The target is a TPM domain-containing protein from Bacteroidota.

Target sequence: MAYNPFARRKEFFSRDEQERIINAIRVAEQQTSGEIRVYTESRCRFVDPLDRAAEVFWGLKMDMTKDRNGVLVYIAMKDRQFAILADQGIHEKVGQAFWNEEVSVMKKHFINALPADAIEAVITDVGQALRMHFPYDRATDKNELPDDLVFGK

Starting minibinder: MNLNPDRRLSEALKALLNIMLYLPPDHRAYAREQVERIDAIEDERERNRRFRELLRQVLEEHPDRFDYELPDDDGDGPVKVTLKPPEQ

Folding the sequences together gives this model.
Amino acid sequence: MAYNPFARRKEFFSRDEQERIINAIRVAEQQTSGEIRVYTESRCRFVDPLDRAAEVFWGLKMDMTKDRNGVLVYIAMKDRQFAILADQGIHEKVGQAFWNEEVSVMKKHFINALPADAIEAVITDVGQALRMHFPYDRATDKNELPDDLVFGK
Amino acid sequence: MNLNPDRRLSEALKALLNIMLYLPPDHRAYAREQVERIDAIEDERERNRRFRELLRQVLEEHPDRFDYELPDDDGDGPVKVTLKPPEQ
């Protein structure tokens, strides 16, 4: 079953926007052993967005990749709260400055009312970093199809 | 792990969720299992106390990885945990 980050939350994105985001994830993951998850929910009022992203990361078992290279992109859409949480493997390769820049890019697109463009751009950049450090290896990286992202609430 | 998104995280739980990323696989799996068990406790005070106990246990088992300051009490006051740089 194909990964669908929008299974329960269609009100923030048109069908075309959802398809763009889903396709961007699929294309990126085909080029790496890493995994990218996008988690969207309405609000993040009671916790810092990075702490909330950590809850989601562990709930999605994103630490279970062989190379410790899962990346979670977290968005609270109505509150415009963003976080990127990356596992140790990819974090060690790219460093904190990379994630800070990606969050900054995402904030810029949201200010311009382009949230789907923001997510697609971040997925593309994260995918390129994952490809660079963890390229897909056909001998060891067979057919991992994630299907466990659900919207919050 | 199925944490309630409408609940404030205890200070100890926030620290645990972050430091677990840096644990060896067996220790990480154990900590995750314990977090899940403690999160199911209905009484908030007991739950927070148990998270503090687990956090202290993890930090004491990995003195080469973390610097930390924990309050002396059983409360849920702020905690300070930082990752040590690798050194040989």

All structures and binding outcomes here are computed predictions, not measurements.

## Step 1: N18Q, E87A

The starting design is the first reference. Binder N18, in helix 1, grazes target D51, while loop residue E87 has no steady contact. Variant N18Q/E87A -> predicted affinity gain. It becomes the reference.

Q18 lightly touches target L50, A54 and L85, and A87 stays off the interface. Glutamine's longer reach may help, though neither mutation is tested alone.

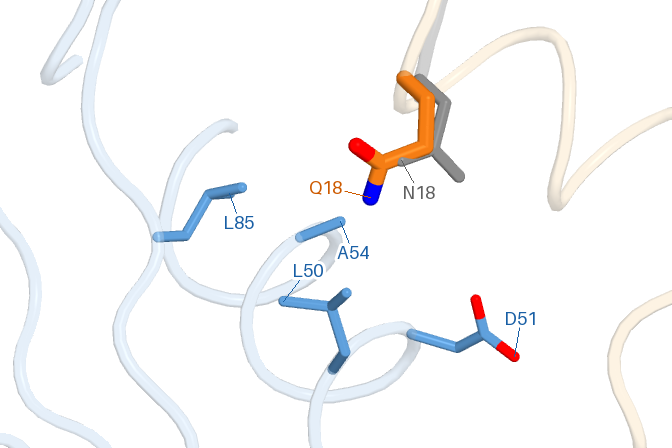
N18Q with target L50, D51, A54 and L85; the old side chain is gray, the new one orange and target residues blue. Dashes in these pictures mark polar contacts in a single prediction; the text follows the consensus of the predictions, so the two can differ.

## Step 2: M1F, L9R

In the binder's N-terminal loop, M1 rests on target W58, and L9 on target V47, D51 and E55. Predicted affinity after M1F/L9R: reduced. The reference stays.

F1 covers target W58 and G59. R9 forms a salt bridge with target E55, but leaves D51 and sits near the positive R52. Binder R32 also loses its contacts with target W58 and D63. Repulsion and lost packing may outweigh the new bridge.

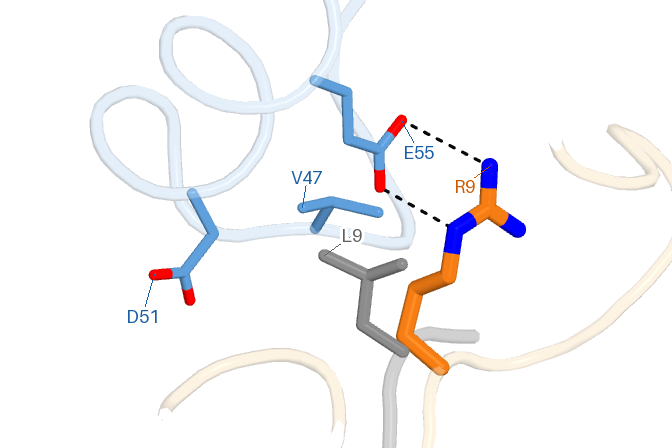
L9R with target V47, D51 and E55.

## Step 3: R8M, R28E

Binder loop residue R8 lies against target F46. R28, in helix 2, contacts target W58 and R68 and forms a salt bridge with D63. In this binder, R8M/R28E is predicted to reduce binding sharply, and is dropped.

The pose shifts, and M8 has no steady partner. E28 pairs with target R68 but puts a negative charge beside D63, which appears to be a poor trade.

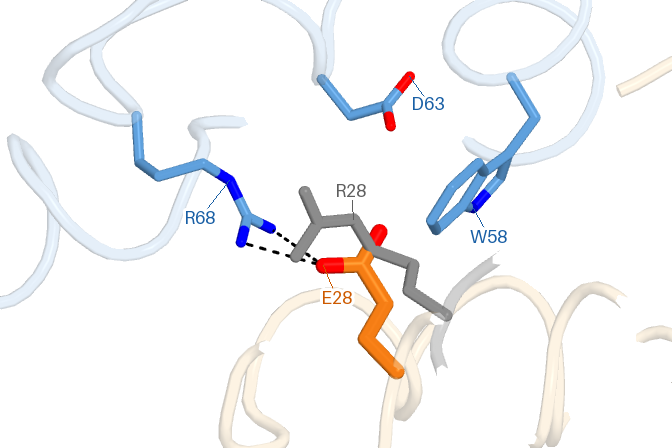
R28E with target W58, D63 and R68.

## Step 4: R8L, R28E

Leucine now replaces binder R8, the partner of target F46, while R28E again reverses the charge facing target D63. R8L/R28E against the target: strongly unfavorable in the prediction. Neither is kept.

The pose shifts again. L8 only brushes target R45, and E28 remains near target D63, without a bridge to R68. Acid facing acid is a plausible shared cause, although both variants also give up binder R8.

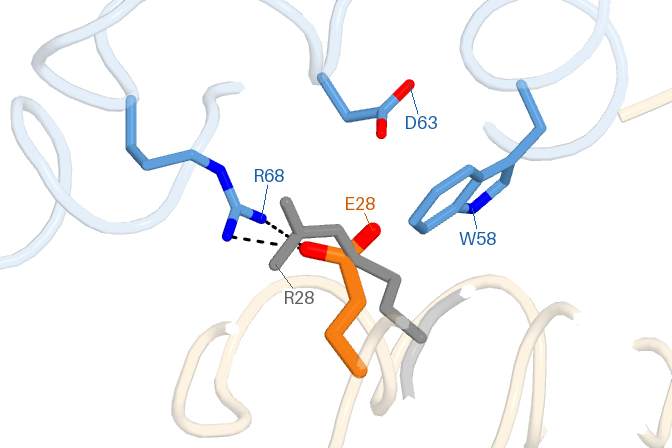
R28E beside target W58, D63 and R68.

## Step 5: M20V, R28W

Binder M20, in helix 1, and R28 both lean on target W58, and R28 also pairs with target D63. M20V/R28W on the binder: predicted binding far down vs. the reference, which stays.

The variant cannot be placed reliably, so its contacts are unknown. Valine is shorter than methionine and less suited to a helix, while tryptophan adds bulk and cannot form a salt bridge. Either could matter.

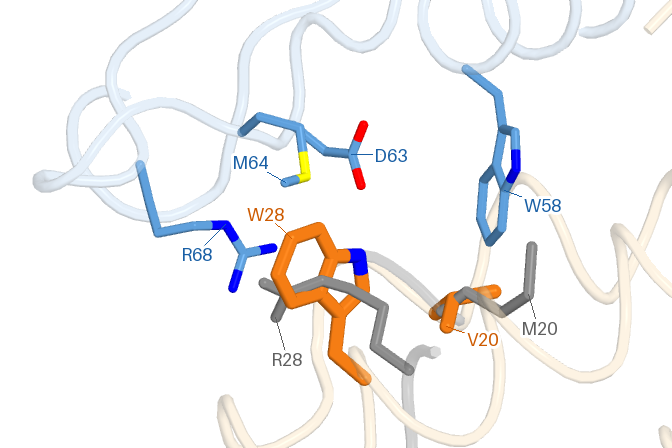
R28W and M20V with target W58, D63, M64 and R68.

## Step 6: N4Y, L21V

Binder loop residue N4 has no lasting contact. L21, in helix 1, sits against target F57 and W58 and makes a backbone hydrogen bond to R68. Variant N4Y/L21V -> large predicted affinity loss. It is discarded.

No dependable binding mode emerges. Valine may be too short to reach the aromatic pair, though an effect of N4Y cannot be excluded.

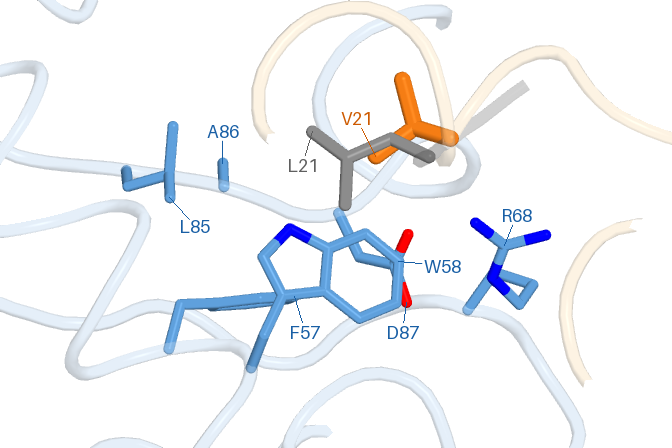
L21V with target F57, W58, R68, L85, A86 and D87.

## Step 7: M1S, L9R

Serine replaces binder M1, which contacts target W58, and arginine replaces L9, which contacts target V47, D51 and E55. Modelled affinity after M1S/L9R: reduced. The reference holds.

S1 just reaches target G59. R9 again bridges to target E55 while lying near R52. Both L9R variants fall behind, suggesting that leucine suits this mixed-charge patch better, but both also replace M1.

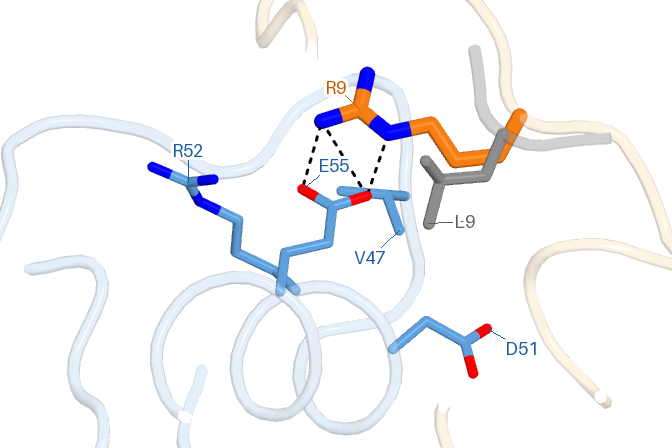
L9R with target V47, D51, R52 and E55.

## Step 8: K14N, L21E

In binder helix 1, K14 lies along target D51, and L21 against target F57 and W58. Here K14N/L21E is predicted to reduce binding greatly, and is not kept.

The binder's placement is too uncertain to read contacts. Burying glutamate against aromatic rings is probably costly, and asparagine removes a positive charge beside target D51.

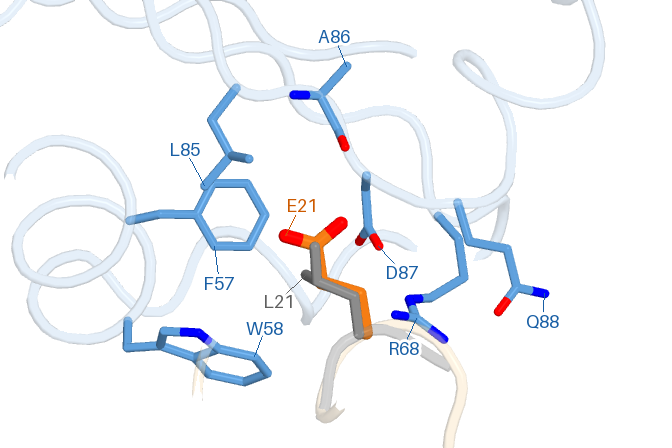
L21E, laid onto the earlier design's pose, with target F57, W58, R68, L85, A86, D87 and Q88.

## Step 9: N2Q, P25N

Neither binder N2, in the N-terminal loop, nor P25, in helix 2, touches the target consistently. N2Q/P25N against the target: predicted to be favorable. This is the new reference.

Q2 grazes target G59, and N25 grazes target R68. Elsewhere, binder M1 gains a backbone-to-backbone hydrogen bond with target W58, L21 reaches target L85, and Y22 reaches target H91. Binder L9 loses target V47, and R32 loses target W58. The benefit may come from neighbors settling differently, more than from the new side chains' own contacts.

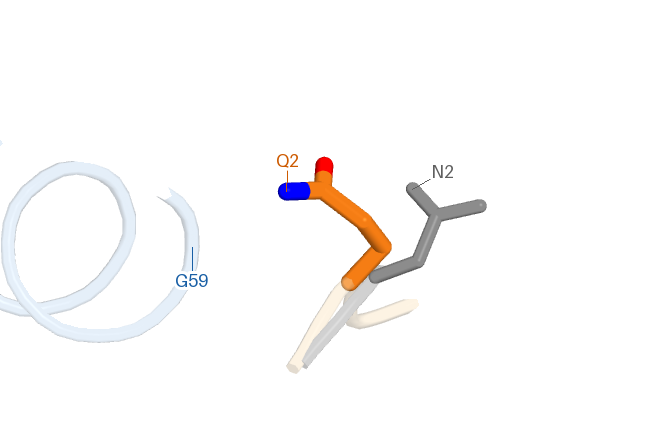
N2Q with target G59.

## Step 10: M1Y, M20F

Binder M1 and M20 both rest on target W58, and M1 also bonds to its backbone. M1Y/M20F on the binder: computed binding down vs. the reference. Both methionines stay.

Y1 touches target W58 and hydrogen-bonds to E55, but the backbone bond is gone. F20 meets target W58 and D63. Although binder L3 gains contacts, L17 loses its hydrogen bond to target W58, L21 its packing there, and Y22 its contact with target H91. The larger rings may disturb the fit around the tryptophan.

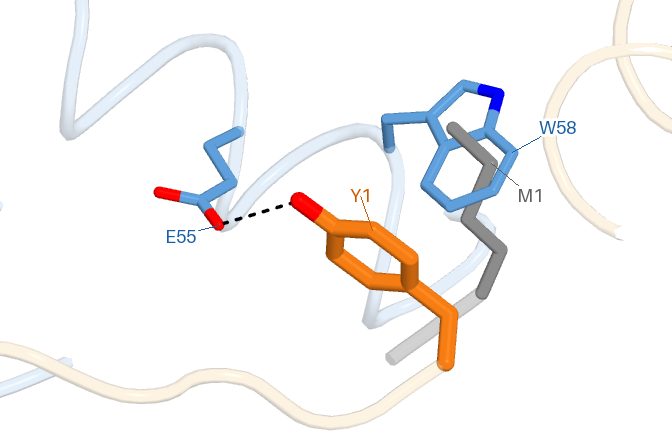
M1Y with target E55 and W58, the old binder laid onto the new pose.

## Step 11: M1R, M20L

The same binder methionines, both on target W58, become arginine and leucine. Variant M1R/M20L -> large predicted affinity loss. The reference is unchanged.

L20 still meets target W58, but R1 finds no steady partner. New contacts from binder L3, R8 and L9 apparently do not compensate. Losing M1's hold is a likely contributor, and leucine may also fit position 20 less well.

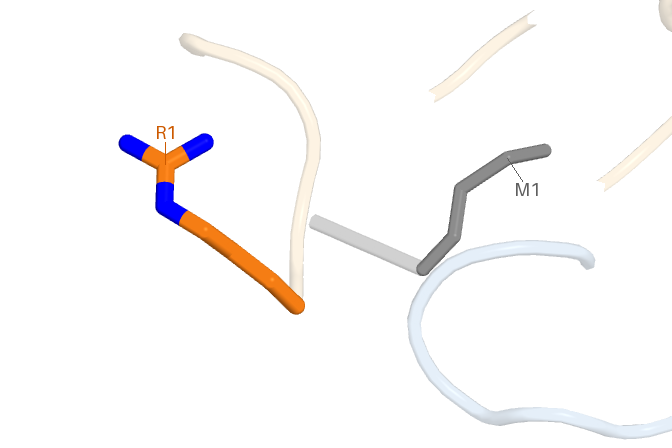
M1R, the old binder laid onto the new pose, with no target residue close enough to draw.

## Step 12: Q2H, M20V

Binder Q2 lightly touches target G59, and M20 contacts target W58. Expected affinity after Q2H/M20V: greatly reduced. Neither is carried forward.

H2 has no steady contact. V20 still touches target W58, but binder M1's backbone bond and L21's packing with that residue disappear, and Y22 leaves target H91. Binder Q18 and R32 gain hydrogen bonds. A short, branched valine may unsettle helix 1, consistent with step 5, though it is never tested alone.

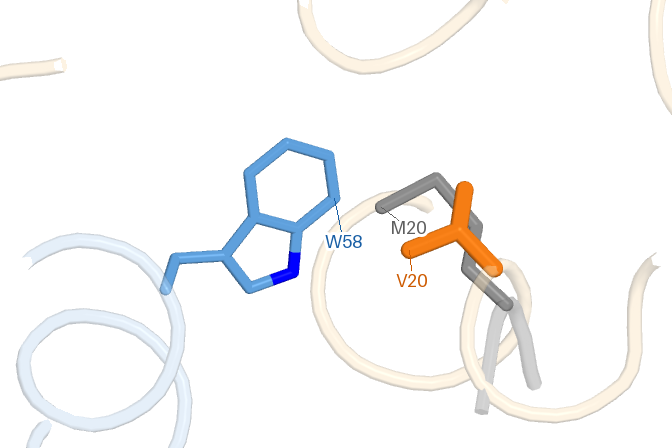
M20V with target W58.

## Step 13: M1D, Y22F

Binder M1 holds target W58, while Y22, in helix 1, lies against target Q88 and H91. In this binder, M1D/Y22F sharply reduces predicted binding, and is dropped.

D1 makes no lasting contact, and F22 only skims target Q88. Aspartate is probably a poor partner for an aromatic ring, and the tyrosine hydroxyl may suit its polar neighbors.

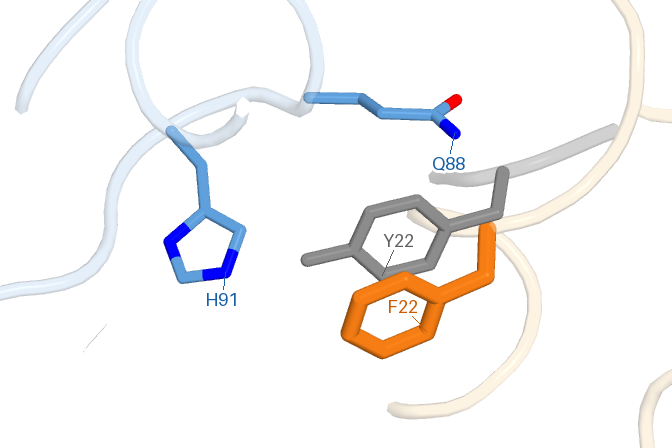
Y22F with target Q88 and H91.

## Step 14: L9F, Y22F

Binder L9 contacts target D51 and E55, and Y22 contacts target Q88 and H91. L9F/Y22F against the target: modelled as strongly unfavorable. The reference stays.

Both phenylalanines keep those partners, and F9 adds target V47, but binder M1 loses its backbone bond to target W58. The contacts hardly explain so large a drop. Y22F is shared with step 13, which makes it suspect without isolating it.

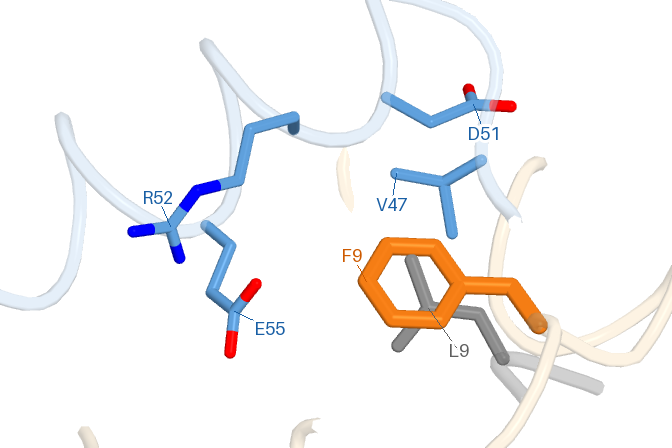
L9F with target V47, D51, R52 and E55.

## Step 15: L9E, R28W

Binder L9 sits on target D51 and E55, while R28 contacts target W58 and R68 and pairs with D63. L9E/R28W on the binder: predicted binding far down vs. the reference. Both are discarded.

As in step 5, a variant with W28 has no trustworthy placement. Likely liabilities are the missing salt bridge and a glutamate facing the target's acids.

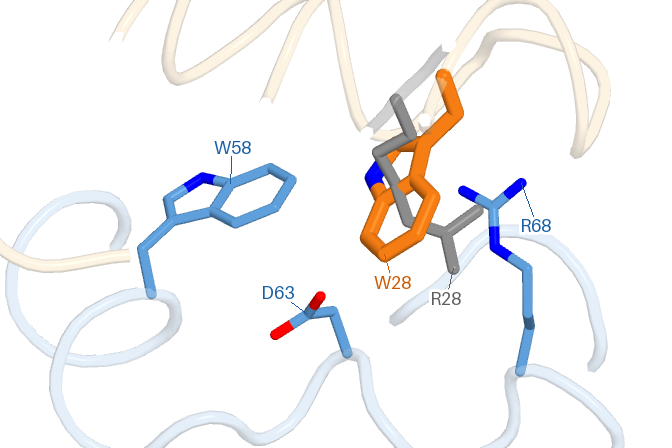
R28W with target W58, D63 and R68.

## Step 16: M20E, L21S

Binder M20 touches target W58, and L21 nestles against target F57, W58 and L85. Variant M20E/L21S -> large predicted affinity loss. It is not kept.

The prediction settles on no reliable arrangement. An acid and a small polar residue probably remove much of the hydrophobic surface that seats helix 1.

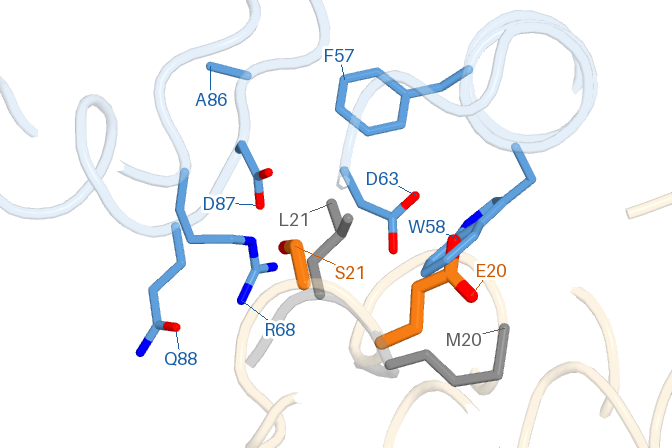
L21S and M20E, laid onto the earlier design's pose, with target F57, W58, D63, R68, A86, D87 and Q88.

## Step 17: R32K, R65K

Binder R32, in helix 2, forms a salt bridge with target D63, and loop residue R65 brushes target Q88. Predicted affinity after R32K/R65K: improved. The variant becomes the reference.

K32 keeps the bridge and also lies against target W58, while K65 has no steady contact. Binder L21 adds target D87. Lysine may fit more easily between the ring and the acid, though the two mutations cannot be separated.

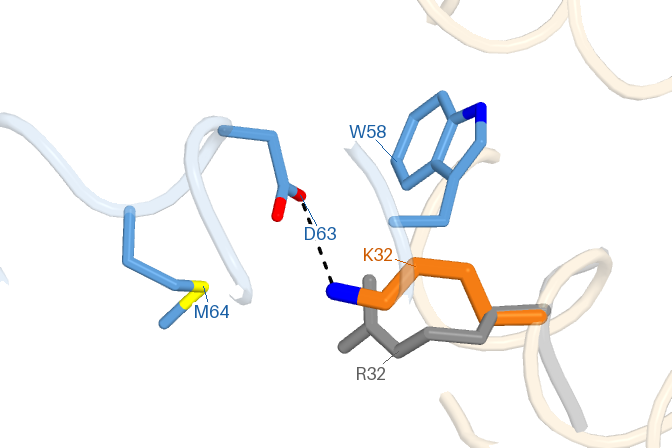
R32K with target W58, D63 and M64.

## What the target wants

The best design carries N2Q, N18Q, P25N, R32K, R65K and E87A. Its predicted binding is far better than the start's, and its interface is modelled with confidence.

Final sequence: MQLNPDRRLSEALKALLQIMLYLPNDHRAYAKEQVERIDAIEDERERNRRFRELLRQVLEEHPDKFDYELPDDDGDGPVKVTLKPPAQ

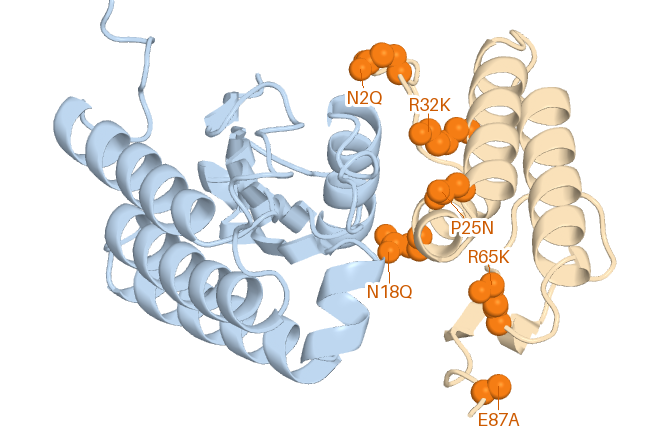
The final complex, with the target pale blue, the binder pale orange and side chains that differ from the start as orange spheres.

The predictions favor a binder that surrounds target W58 with flexible, nonpolar side chains, here M1, L17, M20 and L21. Binder L21 also reaches target F57, L85 and D87. Backbone hydrogen bonds tie M1 and L17 to target W58, and L21 to target R68.

Beside this core, they favor long, positive side chains: binder R28 and K32 lie against target W58 while pairing with D63, and binder K14 pairs with target D51. At the edges, they favor leucine at binder position 9, over target D51 and E55, and tyrosine at 22, against target Q88 and H91. Glutamines at 2 and 18 end up hydrogen-bonded to the target backbone at G59 and L50, respectively.

Because mutations come in pairs, single-position rules remain inferences. The predictions argue against acids facing target D51, E55 or D63, shorter or polar residues at binder positions 20 and 21, and replacing M1 or Y22. Variants with new aromatic rings at 1, 9, 20 or 28 also fare worse, even when they add contacts. The favored changes are modest ones at the rim that leave the core around target W58 intact.